# Reading an antibody interface on a BlaI/MecI/CopY family regulator

A proline on a target loop is the landmark of this site: in the starting model, a phenylalanine, a tyrosine and a valine from the antibody all gather around it. The target is a BlaI/MecI/CopY family transcriptional regulator from Actinomycetes, and the binder is an antibody Fv. Nothing here is measured; every structure and every effect on binding is predicted.

Target sequence: MFGLGERESAIMDVLWTAERPMKVREVLDSLEGRRLAYTTVMTILDNLHRKEWVQRAMGGLAYRYVPAFSREEAAARALRQVLQASGDPDGALLYFAESATDRESELLRAALGKKQRRS

Starting Fv: VH: EVKLVESGGGLVQPGGSLRLSCATSGFEFLFYFMAWVRQPPGKALEWLAFIKNPVKGGTTDYSASVKGRFTISRDNSQSILYLQMNTLRAEDSATYYCARGTVNRFRFAYWGQGTLVTVSA VL: QVLMTQTPLSLPVSLGDQASISCRSSQSLVHSGGNNGLEWYLQKPGQSPKLLIYKGSKRASGVPDRFSGSGSGTDFTLKISRVEAEDLGVYYCFQSYQSPLTFGGGTKLEIK

Antibody residues are marked heavy or light and numbered sequentially along each chain. The proline is target Pro21, and the heavy chain covers it together with target Val66 and nearby strand residues. Salt bridges to target Glu19, Arg64, Glu72 and Glu73 surround that patch. Each trial is compared with the parent sequence, meaning the best design at that point.

## Light CDR3 and the heavy-chain loops

Trial 1 is light p.Ser99Gly, and its predicted effect is neutral for binding. Neither serine nor glycine at this CDR3 position keeps contact with the target, so the hydroxyl appears dispensable. The parent sequence stays as it is.

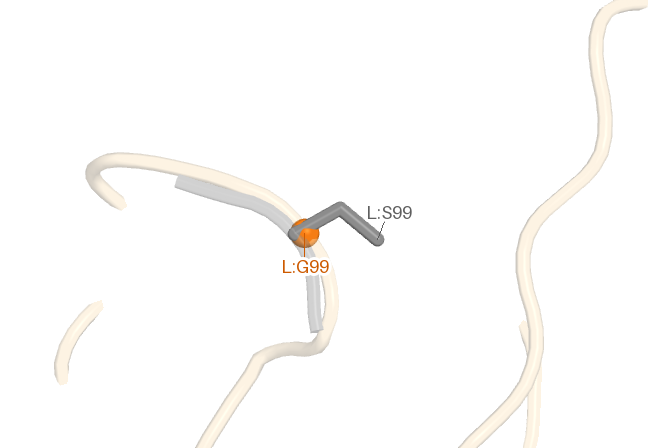
Light p.Ser99Gly is shown with the old binder laid onto the new pose, old side chain gray and new orange, with no target residue (blue in close-ups) near enough to draw. Here and below, any dashes link polar atoms that lie close in one sampled model; some don't hold up in repeat predictions, and the text doesn't count them.

In trial 2, predicted binding after heavy p.Phe31Leu is weaker. The CDR1 phenylalanine rests against target Pro21, Arg56, Ala57 and Val66, whereas the leucine variant cannot be placed reliably on the target. Leucine is also hydrophobic, so the ring's size and flat face probably matter. The phenylalanine stays.

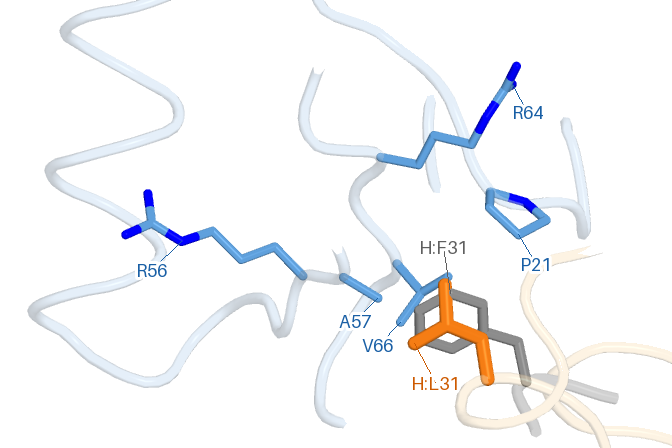
Heavy p.Phe31Leu is shown with target Pro21, Arg56, Ala57, Arg64 and Val66.

Trial 3, heavy p.Asn104Phe, is worth a look because it greatly improves predicted binding. The CDR3 asparagine only grazes target Glu19, while phenylalanine lies against target Pro67. Proline offers a nonpolar ring, and covering it with a sizeable hydrophobic side chain is the likely source of the gain. This becomes the parent sequence.

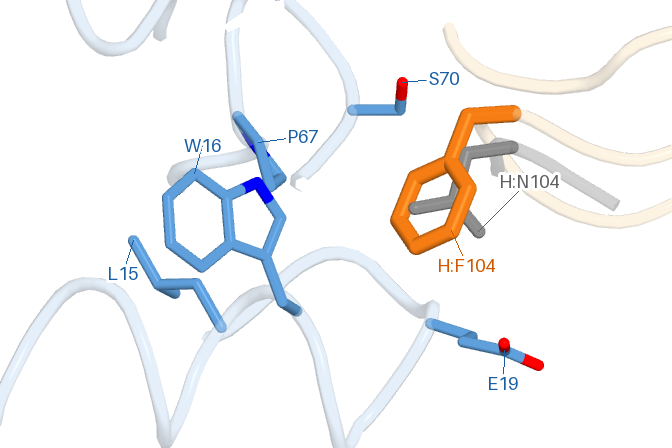
Heavy p.Asn104Phe is shown with target Leu15, Trp16, Glu19, Pro67 and Ser70.

Trial 4 is heavy p.Phe31Leu + heavy p.Val55Tyr + heavy p.Lys56His + light p.Lys55Asn, and the computed effect is strongly unfavorable. In the parent sequence, heavy Phe31 covers the target Pro21 patch, heavy Val55 in CDR2 meets target Gln55 and Ala68, heavy Lys56 pairs with target Glu73, and light Lys55 brushes target Glu19. The variant has no dependable bound arrangement and is dropped. The leucine already hurts alone, and losing the lysine's salt bridge may add to that, but the contributions cannot be separated.

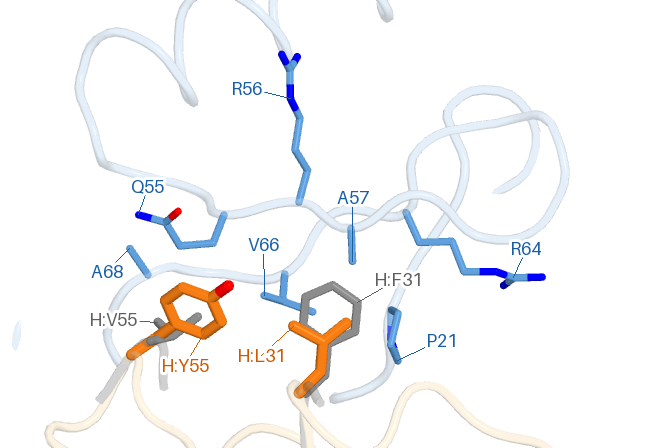
Heavy p.Phe31Leu + heavy p.Val55Tyr are shown with target residues including Pro21, Gln55, Val66 and Ala68.

In trial 5, modelled binding after heavy p.Phe104Lys + light p.Ser32Thr is weaker. Lysine leaves target Pro67, instead lying along target Glu19 and hydrogen bonding to the backbone of target Trp16. Heavy Thr102 also gains contact with target Glu19. However, target Glu72 loses both its salt bridge to heavy Arg105 and its faint contact with light residue 32. The new contacts apparently fail to repay these losses, and neither substitution is kept.

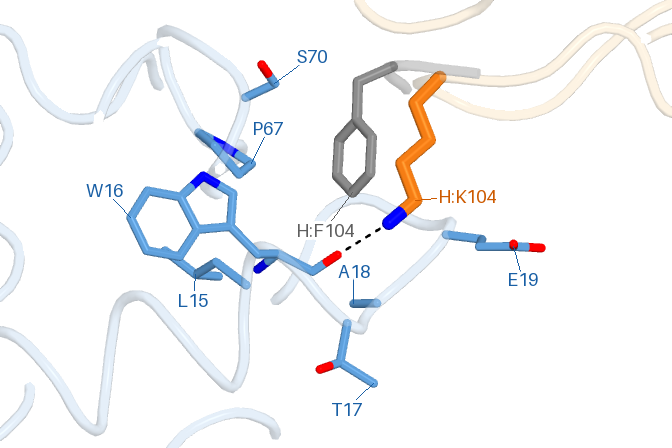
Heavy p.Phe104Lys is shown with target residues including Trp16, Glu19, Pro67 and Ser70.

Trial 6, heavy p.Glu28Tyr + heavy p.Tyr32Glu, deserves a look because it severely impairs predicted binding. Heavy Glu28 forms a salt bridge with target Arg64, and heavy Tyr32 leans on target Pro21. After the swap, the model finds no trustworthy placement. Plausibly the arginine misses its counter-charge while the proline faces a carboxylate in place of a ring, though neither substitution is tested alone. The parent sequence stands.

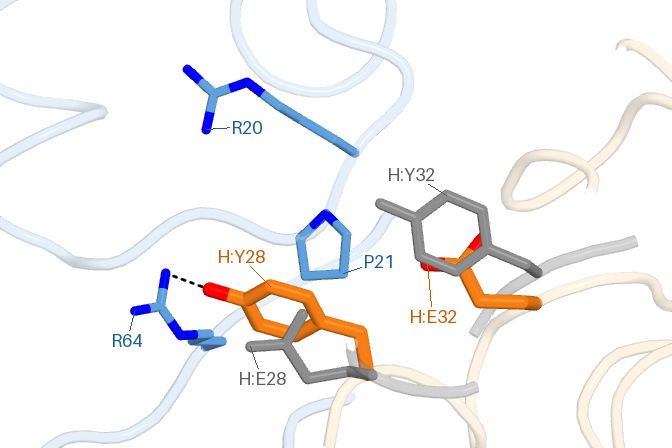
Heavy p.Glu28Tyr + heavy p.Tyr32Glu are shown with target Arg20, Pro21 and Arg64.

Trial 7 is heavy p.Val103Ile, and its predicted effect is favorable. The CDR3 valine contacts target Glu19, Arg20, Pro21 and Val66, and isoleucine keeps all but the proline. With no new partner, the contacts alone do not explain the gain, although the extra carbon may fill the space more snugly. The isoleucine is carried forward.

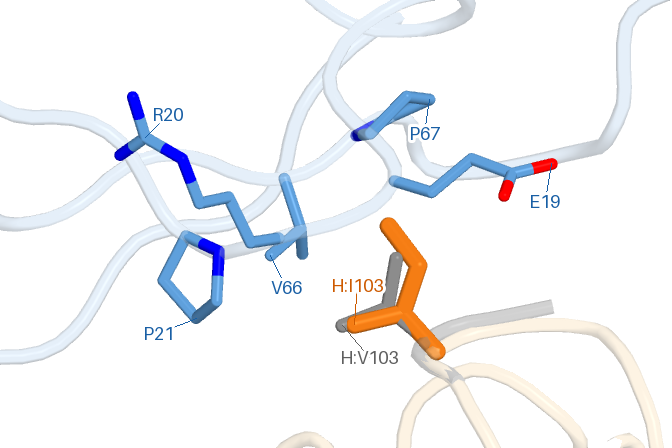
Heavy p.Val103Ile is shown with target Glu19, Arg20, Pro21, Val66 and Pro67.

## Light CDR1 alongside the heavy-chain contacts

In trial 8, computed binding after heavy p.Val55Leu + heavy p.Thr102Gly + heavy p.Phe104Ile + light p.Val30Asp is weaker. Heavy Phe104 by now spans target Pro67, Phe69 and Ser70, and isoleucine misses target Phe69. Heavy Leu55 keeps target Gln55 but loses target Ala68. Faint contacts also vanish, from heavy residue 102 to target Glu19 and from light residue 30 to target Arg103 and Leu107. Thinner packing seems to outweigh a new salt bridge between heavy Arg105 and target Glu19, and the set is discarded.

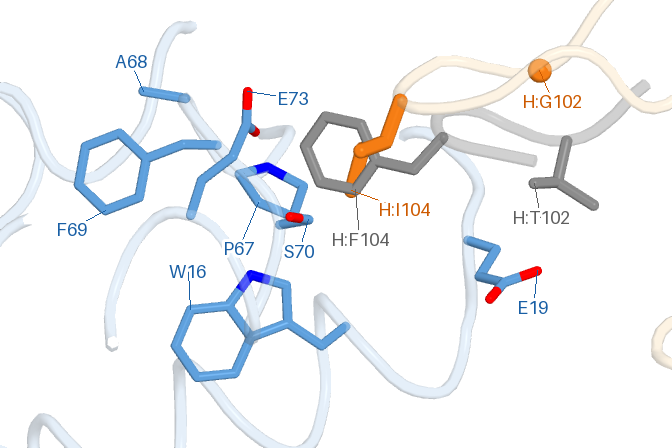
Heavy p.Phe104Ile + heavy p.Thr102Gly are shown with target residues including Glu19, Pro67, Phe69 and Ser70.

Trial 9, heavy p.Leu30Asn + heavy p.Tyr32Leu + heavy p.Phe104Leu + light p.Ser28Asp, is worth examining because it impairs modelled binding. Heavy Leu104 retains target Pro67, Phe69 and Ser70, heavy Ile103 gains target Pro67, and light Asp28 forms a new salt bridge with target Arg103. The losses lie in heavy CDR1, where residue 32 leaves target Pro21 and residue 30 no longer skims target Ala57. That makes the missing tyrosine a reasonable but unproven suspect. Nothing is carried forward.

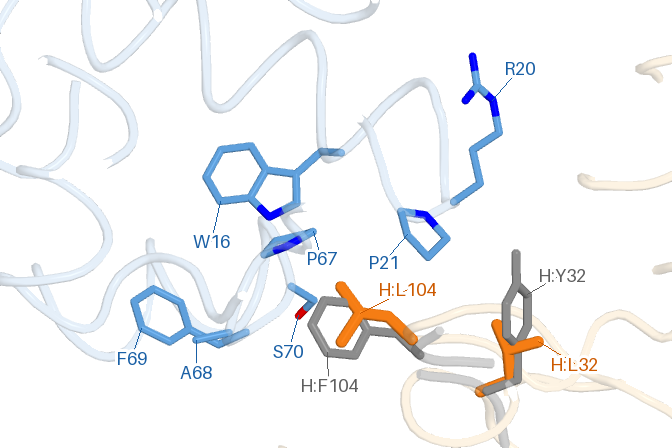
Heavy p.Phe104Leu + heavy p.Tyr32Leu are shown with target residues including Pro21, Pro67, Phe69 and Ser70.

Trial 10 is light p.Ser28Gly + light p.Gly34Ser, and the expected effect on binding is favorable. Neither position holds a lasting target contact before or after, so direct contacts offer no explanation. Glycine permits backbone angles that serine disfavors, and relocating it might change how light CDR1 sits. Both substitutions enter the parent sequence.

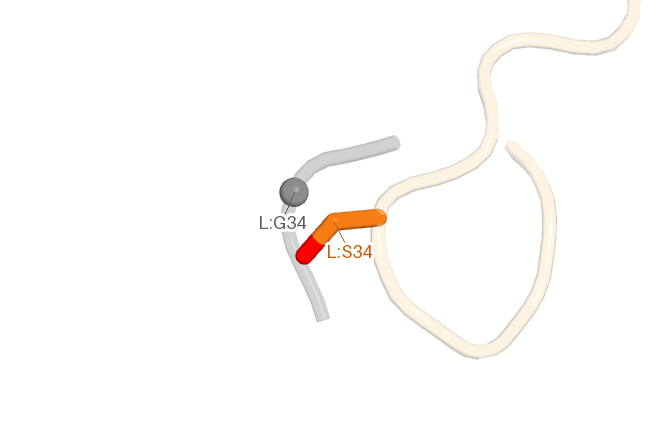
Light p.Gly34Ser is shown with no target residue near enough to draw.

In trial 11, predicted binding after heavy p.Phe31His + heavy p.Phe104Leu is weaker. Histidine keeps target Pro21 and Val66 but loses target Arg56 and Ala57, while leucine gives up only target Ala68. Elsewhere, heavy Glu28 leaves target Pro21, and light Tyr97 loses its packing and backbone hydrogen bond with target Lys114. New contacts from heavy Ile103 and Arg105 do not make up the difference. A smaller, more polar ring may cover the target Pro21 patch less well, though the paired substitutions leave this uncertain. Both phenylalanines stay.

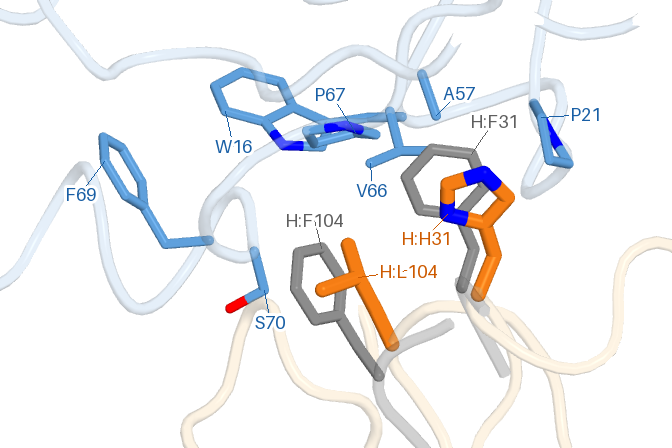
Heavy p.Phe31His + heavy p.Phe104Leu are shown with target residues including Pro21, Ala57, Val66, Pro67 and Phe69.

## The rim at target Arg64 and Gln55

Trial 12, heavy p.Glu28Asp + heavy p.Val55Ile + light p.Gly33Ser + light p.Gly37Leu, merits a look because it hardly moves predicted binding. The shorter acid still touches target Pro21 and pairs with target Arg64, suggesting that charge matters more than reach there. Heavy Ile55 meets target Gln55 and Ala68 just as valine does. Light Ser33 adds a backbone hydrogen bond with target Arg103, and light residue 37 remains out of contact. The parent sequence is unchanged.

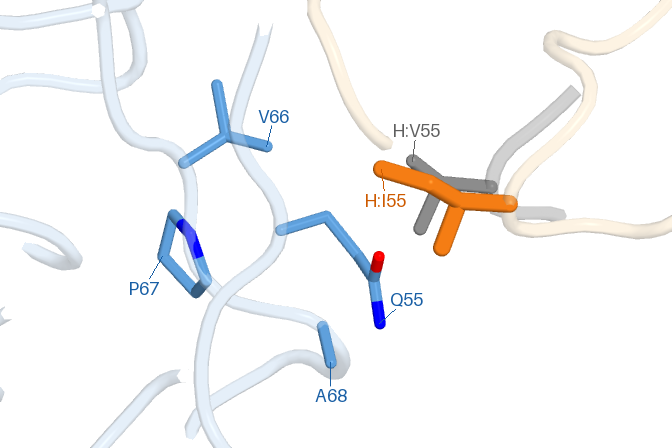
Heavy p.Val55Ile is shown with target Gln55, Val66, Pro67 and Ala68.

Trial 13 is heavy p.Glu28Asp + heavy p.Ala109Glu + light p.Val30Leu + light p.Gly33Ser, and the computed effect is about neutral. Aspartate again preserves the bridge to target Arg64. Heavy Glu109 finds no partner, and this time neither does light Ser33. Light residue 30 trades packing against target Leu107 and Ala110 for glancing contact with target Arg103 and Leu107. Meanwhile, heavy Ile103 gains target Arg20 and light Lys55 pairs with target Glu19. These shifts may cancel, and the set is not adopted.

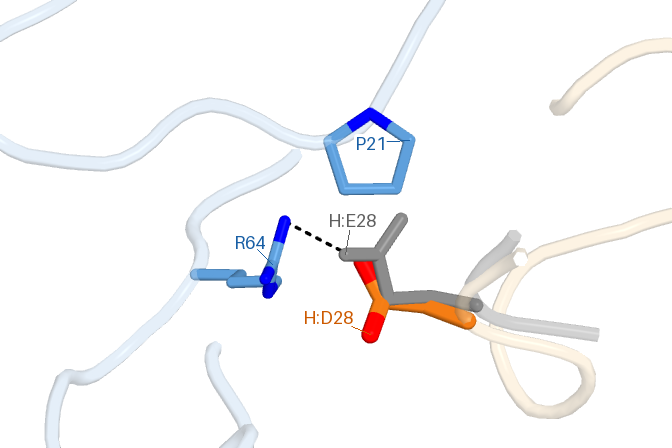
Heavy p.Glu28Asp is shown with target Pro21 and Arg64.

## The target's proline patches and C-terminal helix

In trial 14, modelled binding after heavy p.Val55Ile + heavy p.Phe104Leu is about the same. Isoleucine keeps valine's partners, and leucine holds target Pro67, Phe69 and Ser70 while losing target Ala68. Heavy Ile103 gains target Arg20, Pro21 and Pro67, but light Tyr97 releases target Lys114. Heavy position 104 thus seems to need hydrophobic bulk more than aromaticity, which points toward histidine as the liability in trial 11. The parent sequence is retained.

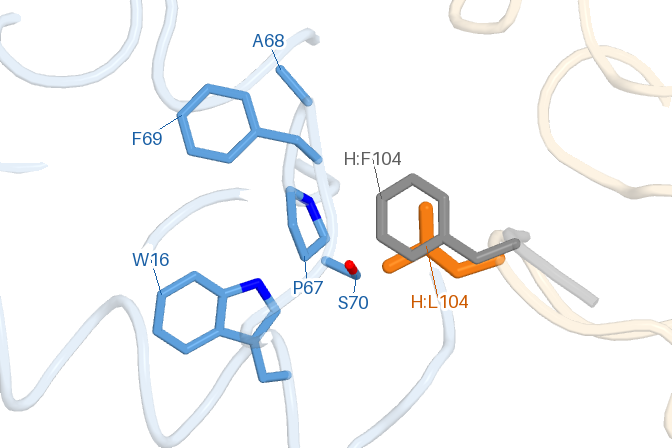
Heavy p.Phe104Leu is shown with target Trp16, Pro67, Ala68, Phe69 and Ser70.

Trial 15, heavy p.Phe31Val, is worth a look because it impairs predicted binding. Valine reaches target Pro21 but falls short of target Arg56, Ala57 and Val66. Heavy Ile103 also shifts from target Val66 to Pro67, and light Tyr97 loses its hydrogen bond with target Lys114. Together with the leucine and histidine results, this suggests that the position needs a broad, nonpolar ring. The valine is dropped.

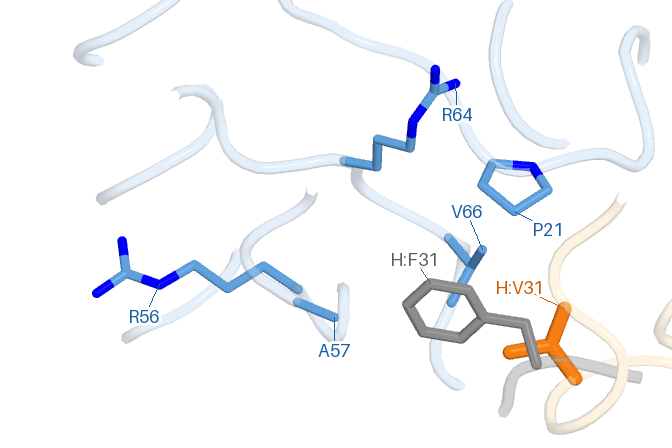
Heavy p.Phe31Val is shown with target Pro21, Arg56, Ala57, Arg64 and Val66.

Trial 16 is heavy p.Val55Ile + light p.Val30Leu + light p.His31Phe + light p.Gly33Ile, and the predicted effect is favorable. Light residue 30 moves along the target helix from Leu107 and Ala110 to Glu106 and Leu107. Light Phe31 makes a backbone hydrogen bond with target Arg103, where histidine has no stable contact, and light residue 33 stays clear of the target. Heavy Ile55 keeps target Gln55 and Ala68, and heavy Ile103 gains target Pro67. Light CDR1 may sit better against the helix, but no single substitution can take the credit. All are kept.

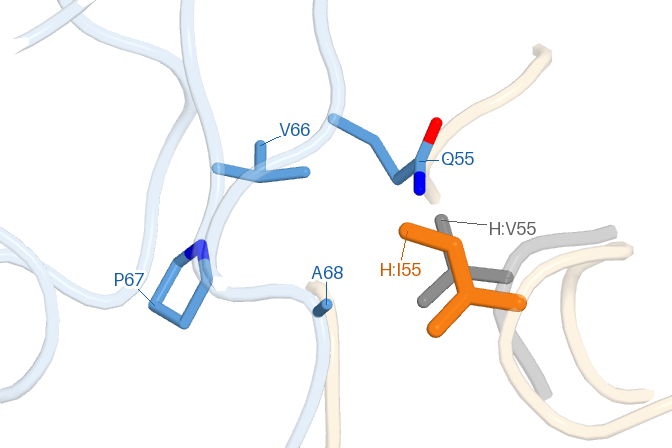
Heavy p.Val55Ile is shown beside target Gln55, Val66, Pro67 and Ala68.

## The whole interface

The design from trial 16 is the best overall, with a confidently modelled interface and predicted binding far better than the start. It carries heavy p.Val55Ile + p.Val103Ile + p.Asn104Phe and light p.Ser28Gly + p.Val30Leu + p.His31Phe + p.Gly33Ile + p.Gly34Ser.

Final Fv: VH: EVKLVESGGGLVQPGGSLRLSCATSGFEFLFYFMAWVRQPPGKALEWLAFIKNPIKGGTTDYSASVKGRFTISRDNSQSILYLQMNTLRAEDSATYYCARGTIFRFRFAYWGQGTLVTVSA VL: QVLMTQTPLSLPVSLGDQASISCRSSQGLLFSISNNGLEWYLQKPGQSPKLLIYKGSKRASGVPDRFSGSGSGTDFTLKISRVEAEDLGVYYCFQSYQSPLTFGGGTKLEIK

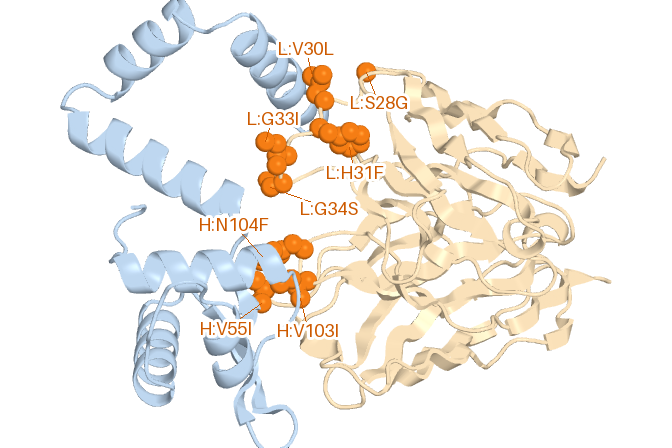
The final complex is shown with the target pale blue, the binder pale orange and the side chains that differ from the start as orange spheres.

The predictions favor hydrophobic cover over target Pro21, Val66 and Pro67. That means phenylalanine at heavy 31, isoleucine at heavy 103 and probably tyrosine at heavy 32. Heavy 104 does best with a large nonpolar side chain, where phenylalanine brings a large gain and leucine appears tolerable.

Around that core, the favored designs have an acid at heavy 28 facing target Arg64, and valine or isoleucine at heavy 55. They retain heavy Lys56, Arg105 and Arg107 opposite target Glu73, Glu72 and Glu19, respectively, although none of these is tested alone. Light Leu30 and Phe31 meet the target helix, and light Tyr97 and Gln98 rest against target Lys114. The light CDR1 substitutions are supported only in combination.

The predictions argue against a smaller or more polar residue at heavy 31, against swapping the acid and the tyrosine in heavy CDR1, and probably against lysine at heavy 104. They also disfavor giving up nonpolar packing in exchange for an extra salt bridge or hydrogen bond.